A phenylalanine on one strand of ribonuclease P protein component 1, from Sulfolobaceae, sat at the centre of this site, surrounded by side chains from two loops of a 126-residue nanobody.

Target sequence: MRKNNFSFYDLIGGHLKIIAYSDHSLVGREGTIIYESERTIVIKDKRTFFTIIKANGIYEIDFKGQHITISGEALGGKPVKRLR

Starting nanobody: QVQLVESGGGSVQAGGSLRLSCAASGNTSSIDAYGWFRQAPGKEREGVAALLVFADKAYYADSVKGRFTVSLDNAKNTVYLQMNSLKPEDTALYYCAAVENFTRFDPGDPNSYDYWGQGTQVTVSA

The predicted pose of the binder on its target:
Amino acid sequence: MRKNNFSFYDLIGGHLKIIAYSDHSLVGREGTIIYESERTIVIKDKRTFFTIIKANGIYEIDFKGQHITISGEALGGKPVKRLR
Amino acid sequence: QVQLVESGGGSVQAGGSLRLSCAASGNTSSIDAYGWFRQAPGKEREGVAALLVFADKAYYADSVKGRFTVSLDNAKNTVYLQMNSLKPEDTALYYCAAVENFTRFDPGDPNSYDYWGQGTQVTVSA
Repeated sequence: MRKNNFSFYDLIGGHLKIIAYSDHSLVGREGTIIYESERTIVIKDKRTFFTIIKANGIYEIDFKGQHITISGEALGGKPVKRLR
Repeated sequence: QVQLVESGGGSVQAGGSLRLSCAASGNTSSIDAYGWFRQAPGKEREGVAALLVFADKAYYADSVKGRFTVSLDNAKNTVYLQMNSLKPEDTALYYCAAVENFTRFDPGDPNSYDYWGQGTQVTVSA
């Protein structure tokens, strides 16, 4: 349960950029993570919200001073496989 | 399908309060957000408040911030708009709106919403 800096509850407050995604129109979008569920992340960019299905893409995430690139399958579950 | 029915509108003097209700029925489990909009005669429909259900976060137009509060009673599937310190410029037809399973959502954009109520009139006299 108490594994690492990301582990415990969620990625809320982090910054996410979509590197690859099944809906190509979302590639390059980025924003602040405001919500994470088992299968989804919602990011906010200015006044617009985007719902991302974790399994559908690859993401760059900046959270608590750490920067990673991670596939959504590795990001599945909440809180789940973080960096490593 | 989702059906939205507003109620609670009426006439009130400036400085007064009203609480609007929006009863949601049908397949409401997939609703991601509710919004309140208003339209005064001769003006464009404008966003007033919105609530992201999954995050329990509310967003407000600057003109109503601090005076209006949006909330949700999940047990009743009813969204409320508490309107305090009402001004004559708040006079409008108020609409409830909802969106399900959004991929992209702008709370202030009417085009982001899938369902609309028929509206309830709020009239604020000086």

All structures and shifts in binding were computed, not measured. Numbering runs sequentially along each chain, without an antibody scheme.

That phenylalanine was the target's F49. The binder's CDR2 loop met it with L52 and Y59, and CDR3 with F102, F105 and P107. CDR3 also lay along the target's strand, forming backbone hydrogen bonds to F49 and T51. Around this core, the binder's F54 rested against the target's Y35 and V42, and the binder's D106 paired with the target's R47. Each design changed the best nanobody so far, the incumbent, and was compared with it.

In the model, F to Q at position 102 with R to L at position 104 appeared to leave the binder far worse at binding. F102 had leaned on the target's F49, and R104 on its T48 and F50. The variant could not be placed reliably, so its contacts were unknown, and neither change could be blamed alone.

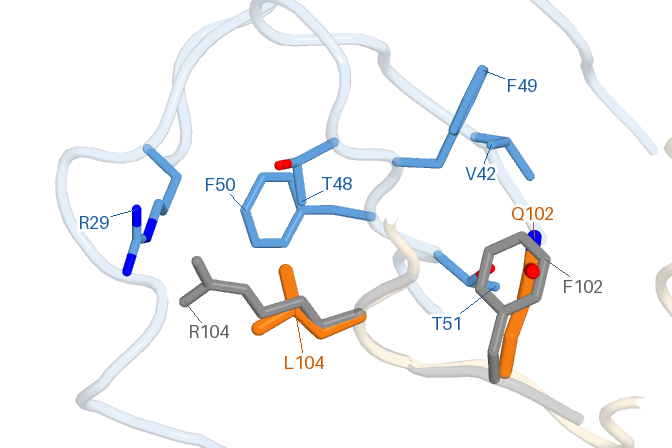
F to Q at 102 and R to L at 104, laid onto the earlier pose, with old side chains gray, new ones orange and target residues, including R29, F49 and F50, blue. The close-ups each come from a single predicted structure, whose polar contacts are dashed; some don't hold up in repeat predictions, and the text doesn't count them.

According to the structural model, F to L at position 54 decreased binding. Phenylalanine had spanned the target's Y35 and V42, whereas leucine reached only Y35. New contacts from the binder's A55 and K57, to the target's Y35 and I34 respectively, did not compensate. A broad ring probably covered this patch better than a smaller, branched side chain.

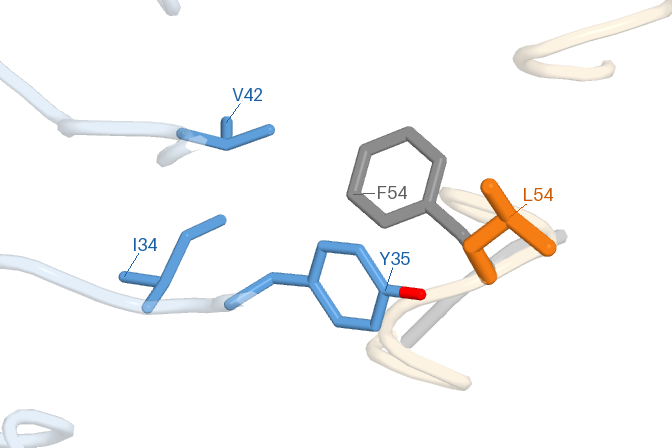
F to L at 54, with the target's I34, Y35 and V42.

Scoring D to F at position 106 suggested far poorer binding. Aspartate had lain against the target's R47 and formed a salt bridge with it. No dependable pose emerged for the variant, but an uncharged ring cannot make that bridge, which was a plausible cause.

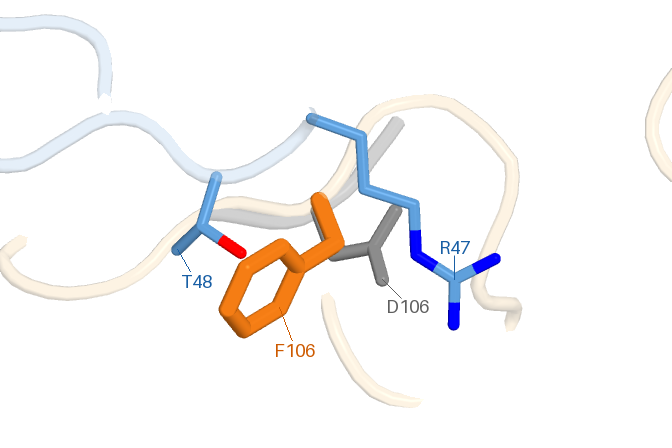
D to F at 106, laid onto the earlier pose beside the target's R47 and T48.

Predicted affinity after P to V at position 107 was essentially unaltered. Valine kept proline's contact with the target's F49, touched R47 and made a backbone hydrogen bond to it. Unlike proline, valine has a backbone NH to donate. Meanwhile the binder's R104 lost contact with the target's T48, perhaps offsetting the gain, and the change was not kept.

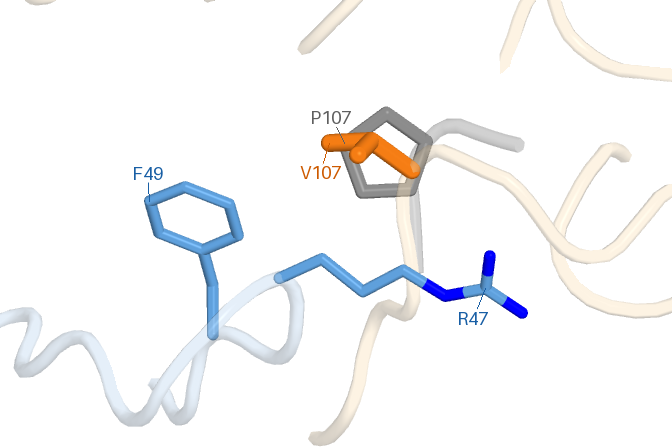
P to V at 107, with the target's R47 and F49.

According to the prediction, F to A at position 102 with T to S at position 103 made the binder far worse at holding the target. Both original residues had hydrogen bonded to the target's T51, and F102 had also touched F49. Removing the ring was a reasonable suspect, but the changes came together and the resulting pose was uncertain.

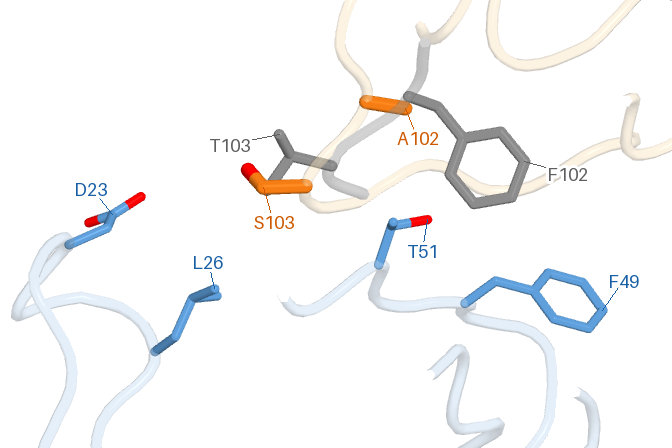
F to A at 102 and T to S at 103, with the target's D23, L26, F49 and T51.

The variant with D to L at position 106 was expected to bind far worse. Leucine still touched the target's R47, but the salt bridge was gone, the pose shifted, and the binder's Y59 parted from the target's K44. Both hydrophobic replacements had now fared badly here, implying that R47 needed an opposite charge as well as a surface to rest on.

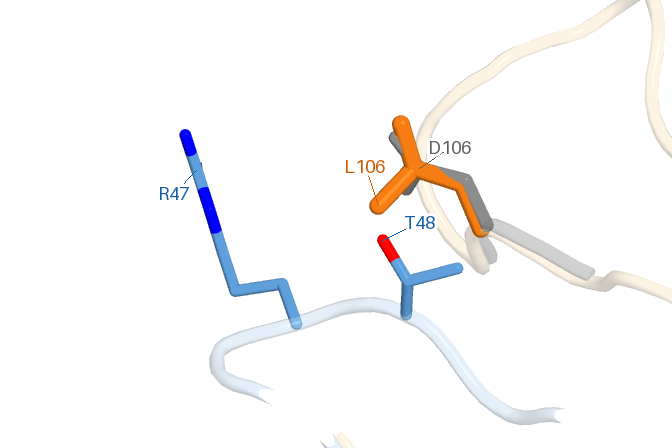
D to L at 106, with the target's R47 and T48.

In the model, F to I at position 105 appeared to weaken binding greatly. Like phenylalanine, isoleucine touched the target's F49 and bonded to its backbone, although the binder's Y59 lost the target's K44. These similar contacts hardly explained so large a drop. Possibly a flat ring fitted against F49 in a way that a branched side chain could not.

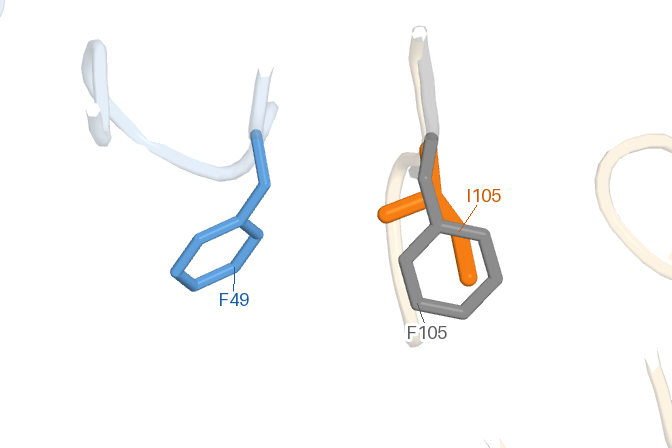
F to I at 105, with the target's F49.

The structural model indicated that F to L at position 54 with R to G at position 104 sharply decreased binding. No trustworthy pose was found. Leucine at 54 had been less damaging alone, so glycine probably added to the harm, whether by removing the side chain that met the target's T48 and F50 or by loosening the loop.

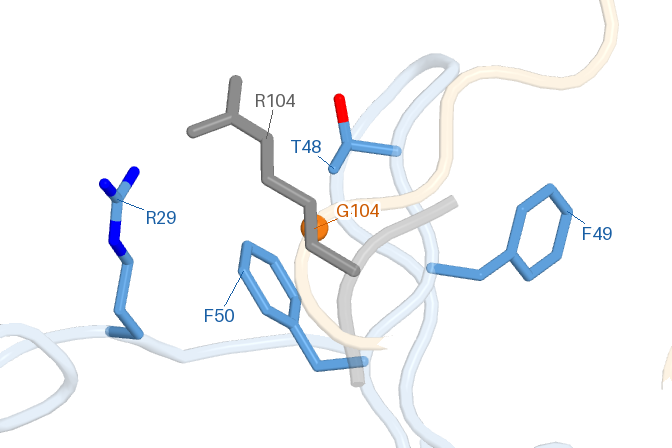
R to G at 104, with the target's R29, T48, F49 and F50.

Scoring F to S at position 102 pointed to much poorer binding. Small, polar serine offered little to replace the ring that had met the target's F49, and the model could not settle on a placement. This design isolated position 102, showing that a change there was enough for a large predicted loss.

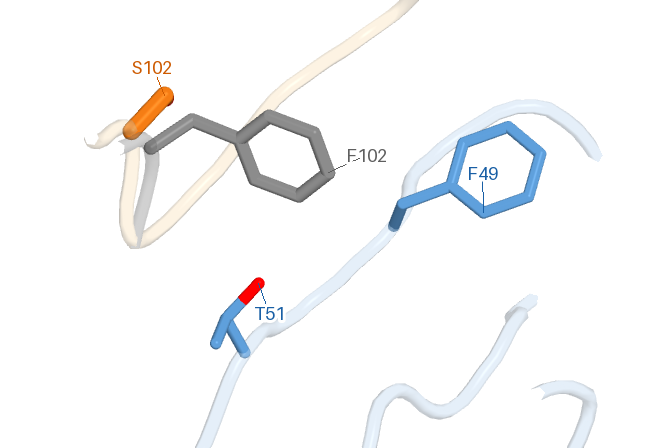
F to S at 102, with the target's F49 and T51.

With T to I at position 103 and R to E at position 104, computed affinity stayed about the same. Isoleucine preserved the backbone bond to the target's T51. Glutamate lay against the target's T48 and F50 as arginine had, while removing a positive charge close to the target's R29. Relieving that repulsion might have been expected to help, but the pair brought no net gain, and the starting nanobody remained the incumbent.

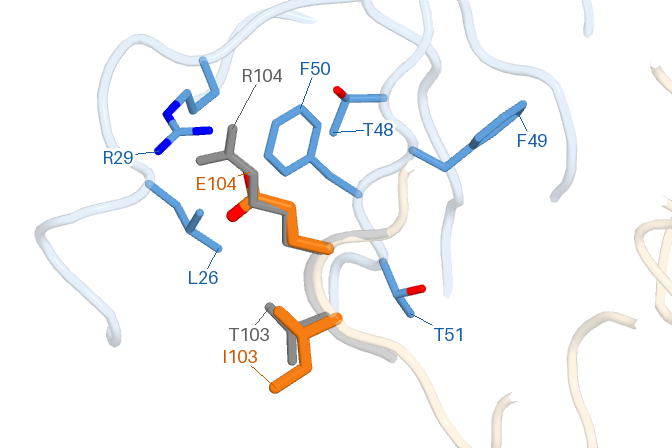
T to I at 103 and R to E at 104, with target residues including R29, T48, F50 and T51.

According to the prediction, T to V at position 103 with G to M at position 108 made the binder better at holding the target. Valine retained the backbone bond to the target's T51. Where glycine had made no lasting contact, methionine reached the target's R47, which the binder's P107 now touched too. Arginine's long side chain offers a surface for nonpolar neighbours, so covering it may have helped, although neither change was tested alone. Both were carried forward in the new incumbent.

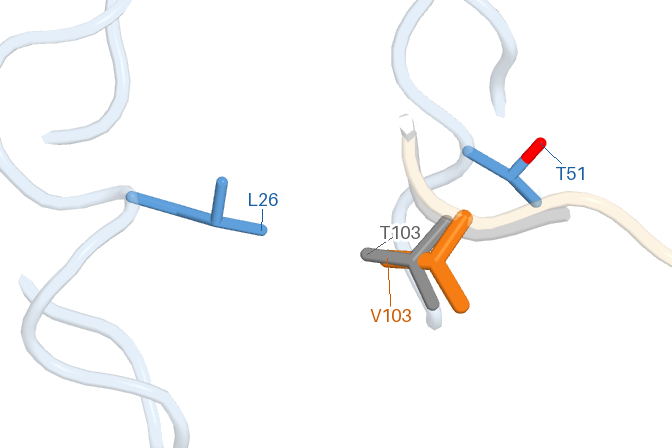
T to V at 103, with the target's L26 and T51.

The variant with V to I at position 103 was predicted to bind about equally. Either residue bonded to the target's T51 through the backbone, which probably explained why an extra side-chain carbon mattered little. The incumbent kept valine.

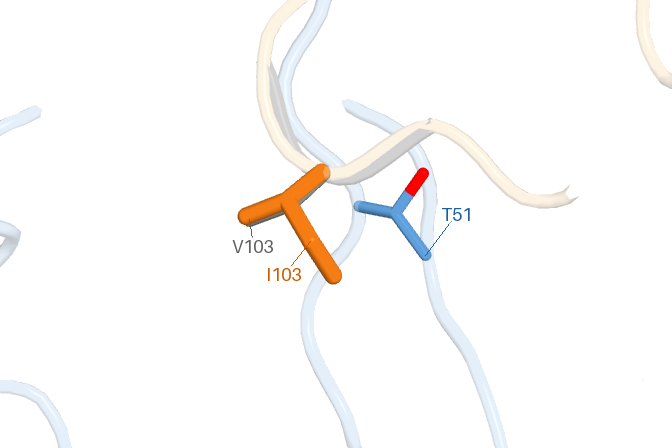
V to I at 103, with the target's T51.

In the model, P to W at position 107 appeared to leave the binder better at binding. Tryptophan maintained contact with the target's R47 and F49 and added a backbone hydrogen bond to R47, while the binder's A55 came against the target's Y35. Valine had made the same bond without benefit, so the large ring probably contributed, though valine had been tested on an earlier incumbent. W107 joined V103 and M108 in the new one.

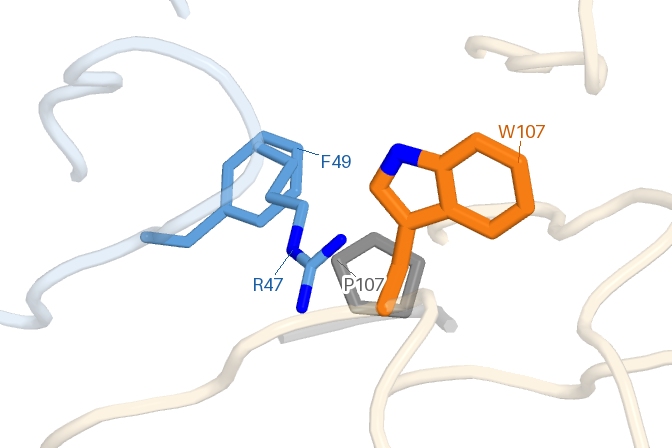
P to W at 107, with the target's R47 and F49.

According to the structural model, F to V at position 102 greatly decreased binding. The backbone hydrogen bond to the target's T51 survived, but valine did not reach F49. Being hydrophobic was apparently insufficient here without the length or flat face of phenylalanine, and F102 stayed.

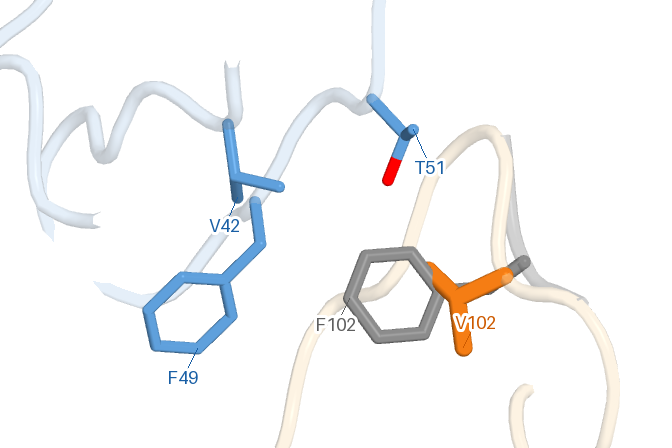
F to V at 102, with the target's V42, F49 and T51.

Scoring Y to G at position 59 suggested poorer binding. Tyrosine had rested against the target's K44 and F49, and glycine held neither. The binder's W107 also lost touch with F49, hinting that the tyrosine helped organize other side chains around that ring. The change was dropped.

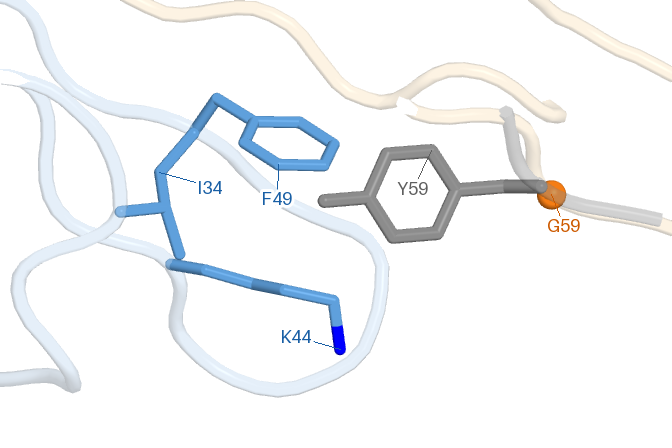
Y to G at 59, with the target's I34, K44 and F49.

Modelled affinity after R to W at position 104 was severely compromised. Tryptophan removed the like charge near the target's R29, kept contact with its F50 and added its T48, while the binder's F102 gained the target's V42. These contacts did not explain the loss, a reminder that touching more of a target need not improve a design.

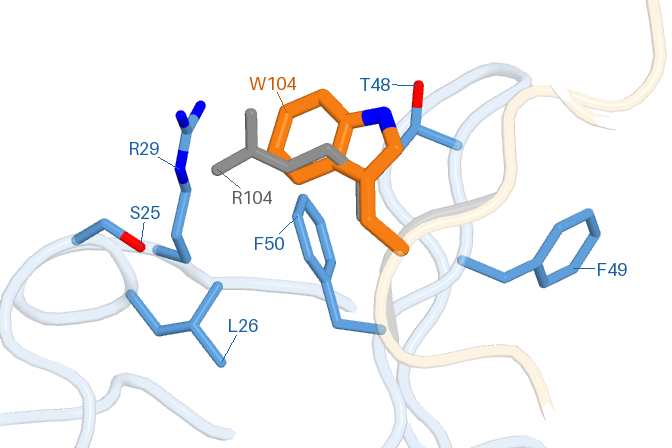
R to W at 104, with target residues including L26, R29, T48 and F50.

By the prediction, K to R at position 57 made the binder no better or worse at holding the target. The incumbent's lysine lay against the target's I34, and arginine did likewise. Both offer a hydrocarbon stem ending in a positive charge, which presumably served that nonpolar neighbour equally well. Lysine was retained.

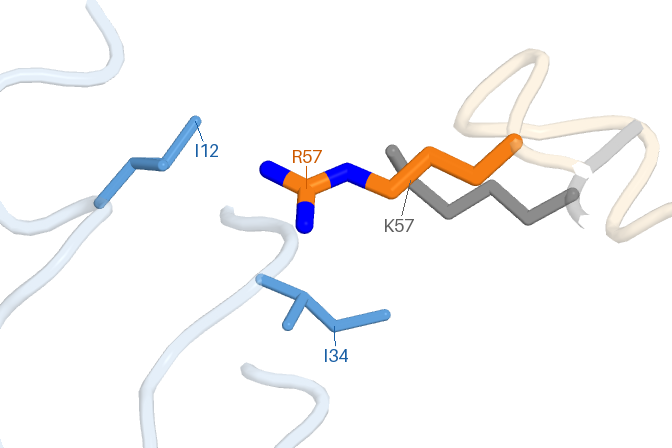
K to R at 57, with the target's I12 and I34.

The variant with F to W at position 105 was expected to bind about as well as the incumbent. Tryptophan reproduced both the contact with the target's F49 and the backbone bond to it. Set beside the large loss with isoleucine, this suggested a preference for an aromatic ring, with some freedom in its size. The incumbent kept phenylalanine.

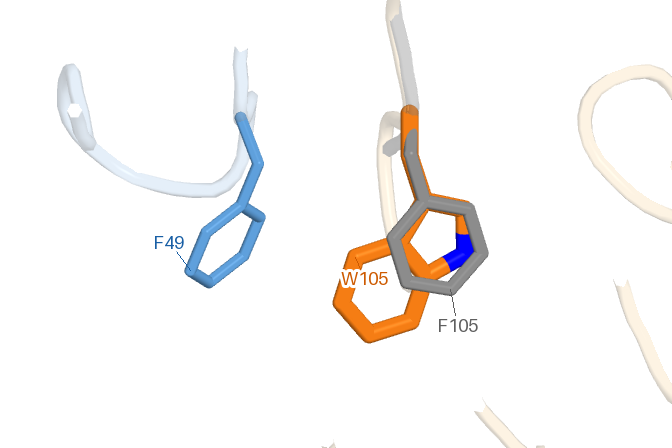
F to W at 105, with the target's F49.

The best design overall carried T to V at position 103, P to W at position 107 and G to M at position 108. It was predicted to bind far better than the starting nanobody, and its interface was modelled with confidence.

Final nanobody: QVQLVESGGGSVQAGGSLRLSCAASGNTSSIDAYGWFRQAPGKEREGVAALLVFADKAYYADSVKGRFTVSLDNAKNTVYLQMNSLKPEDTALYYCAAVENFVRFDWMDPNSYDYWGQGTQVTVSA

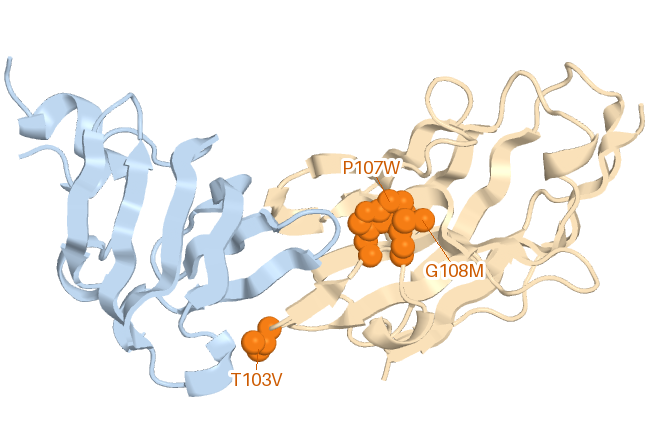
The whole final complex, with the target pale blue, the binder pale orange and the side chains that differ from the start as orange spheres.

Taken together, the predictions favored a binder that surrounded the target's F49 with aromatic side chains: Y59, F102, phenylalanine or tryptophan at 105, and W107, alongside the untested L52. They also favored a ring at binder position 54 to span the target's Y35 and V42. At the target's R47, the preferred arrangement was a salt bridge from the binder's D106, with the large side chains of W107 and M108 close against the arginine.

CDR3's backbone bonds to the target's R47, F49 and T51 ran through this interface. Binder position 103 took part through its backbone and appeared to accept threonine, valine or isoleucine, while position 57 took lysine or arginine. Position 104 seemed best served by a flexible, charged side chain of either sign. The predictions argued against tryptophan there, and probably glycine, as well as against hydrophobic replacements for D106 and smaller, nonaromatic residues at binder positions 54, 59, 102 and 105.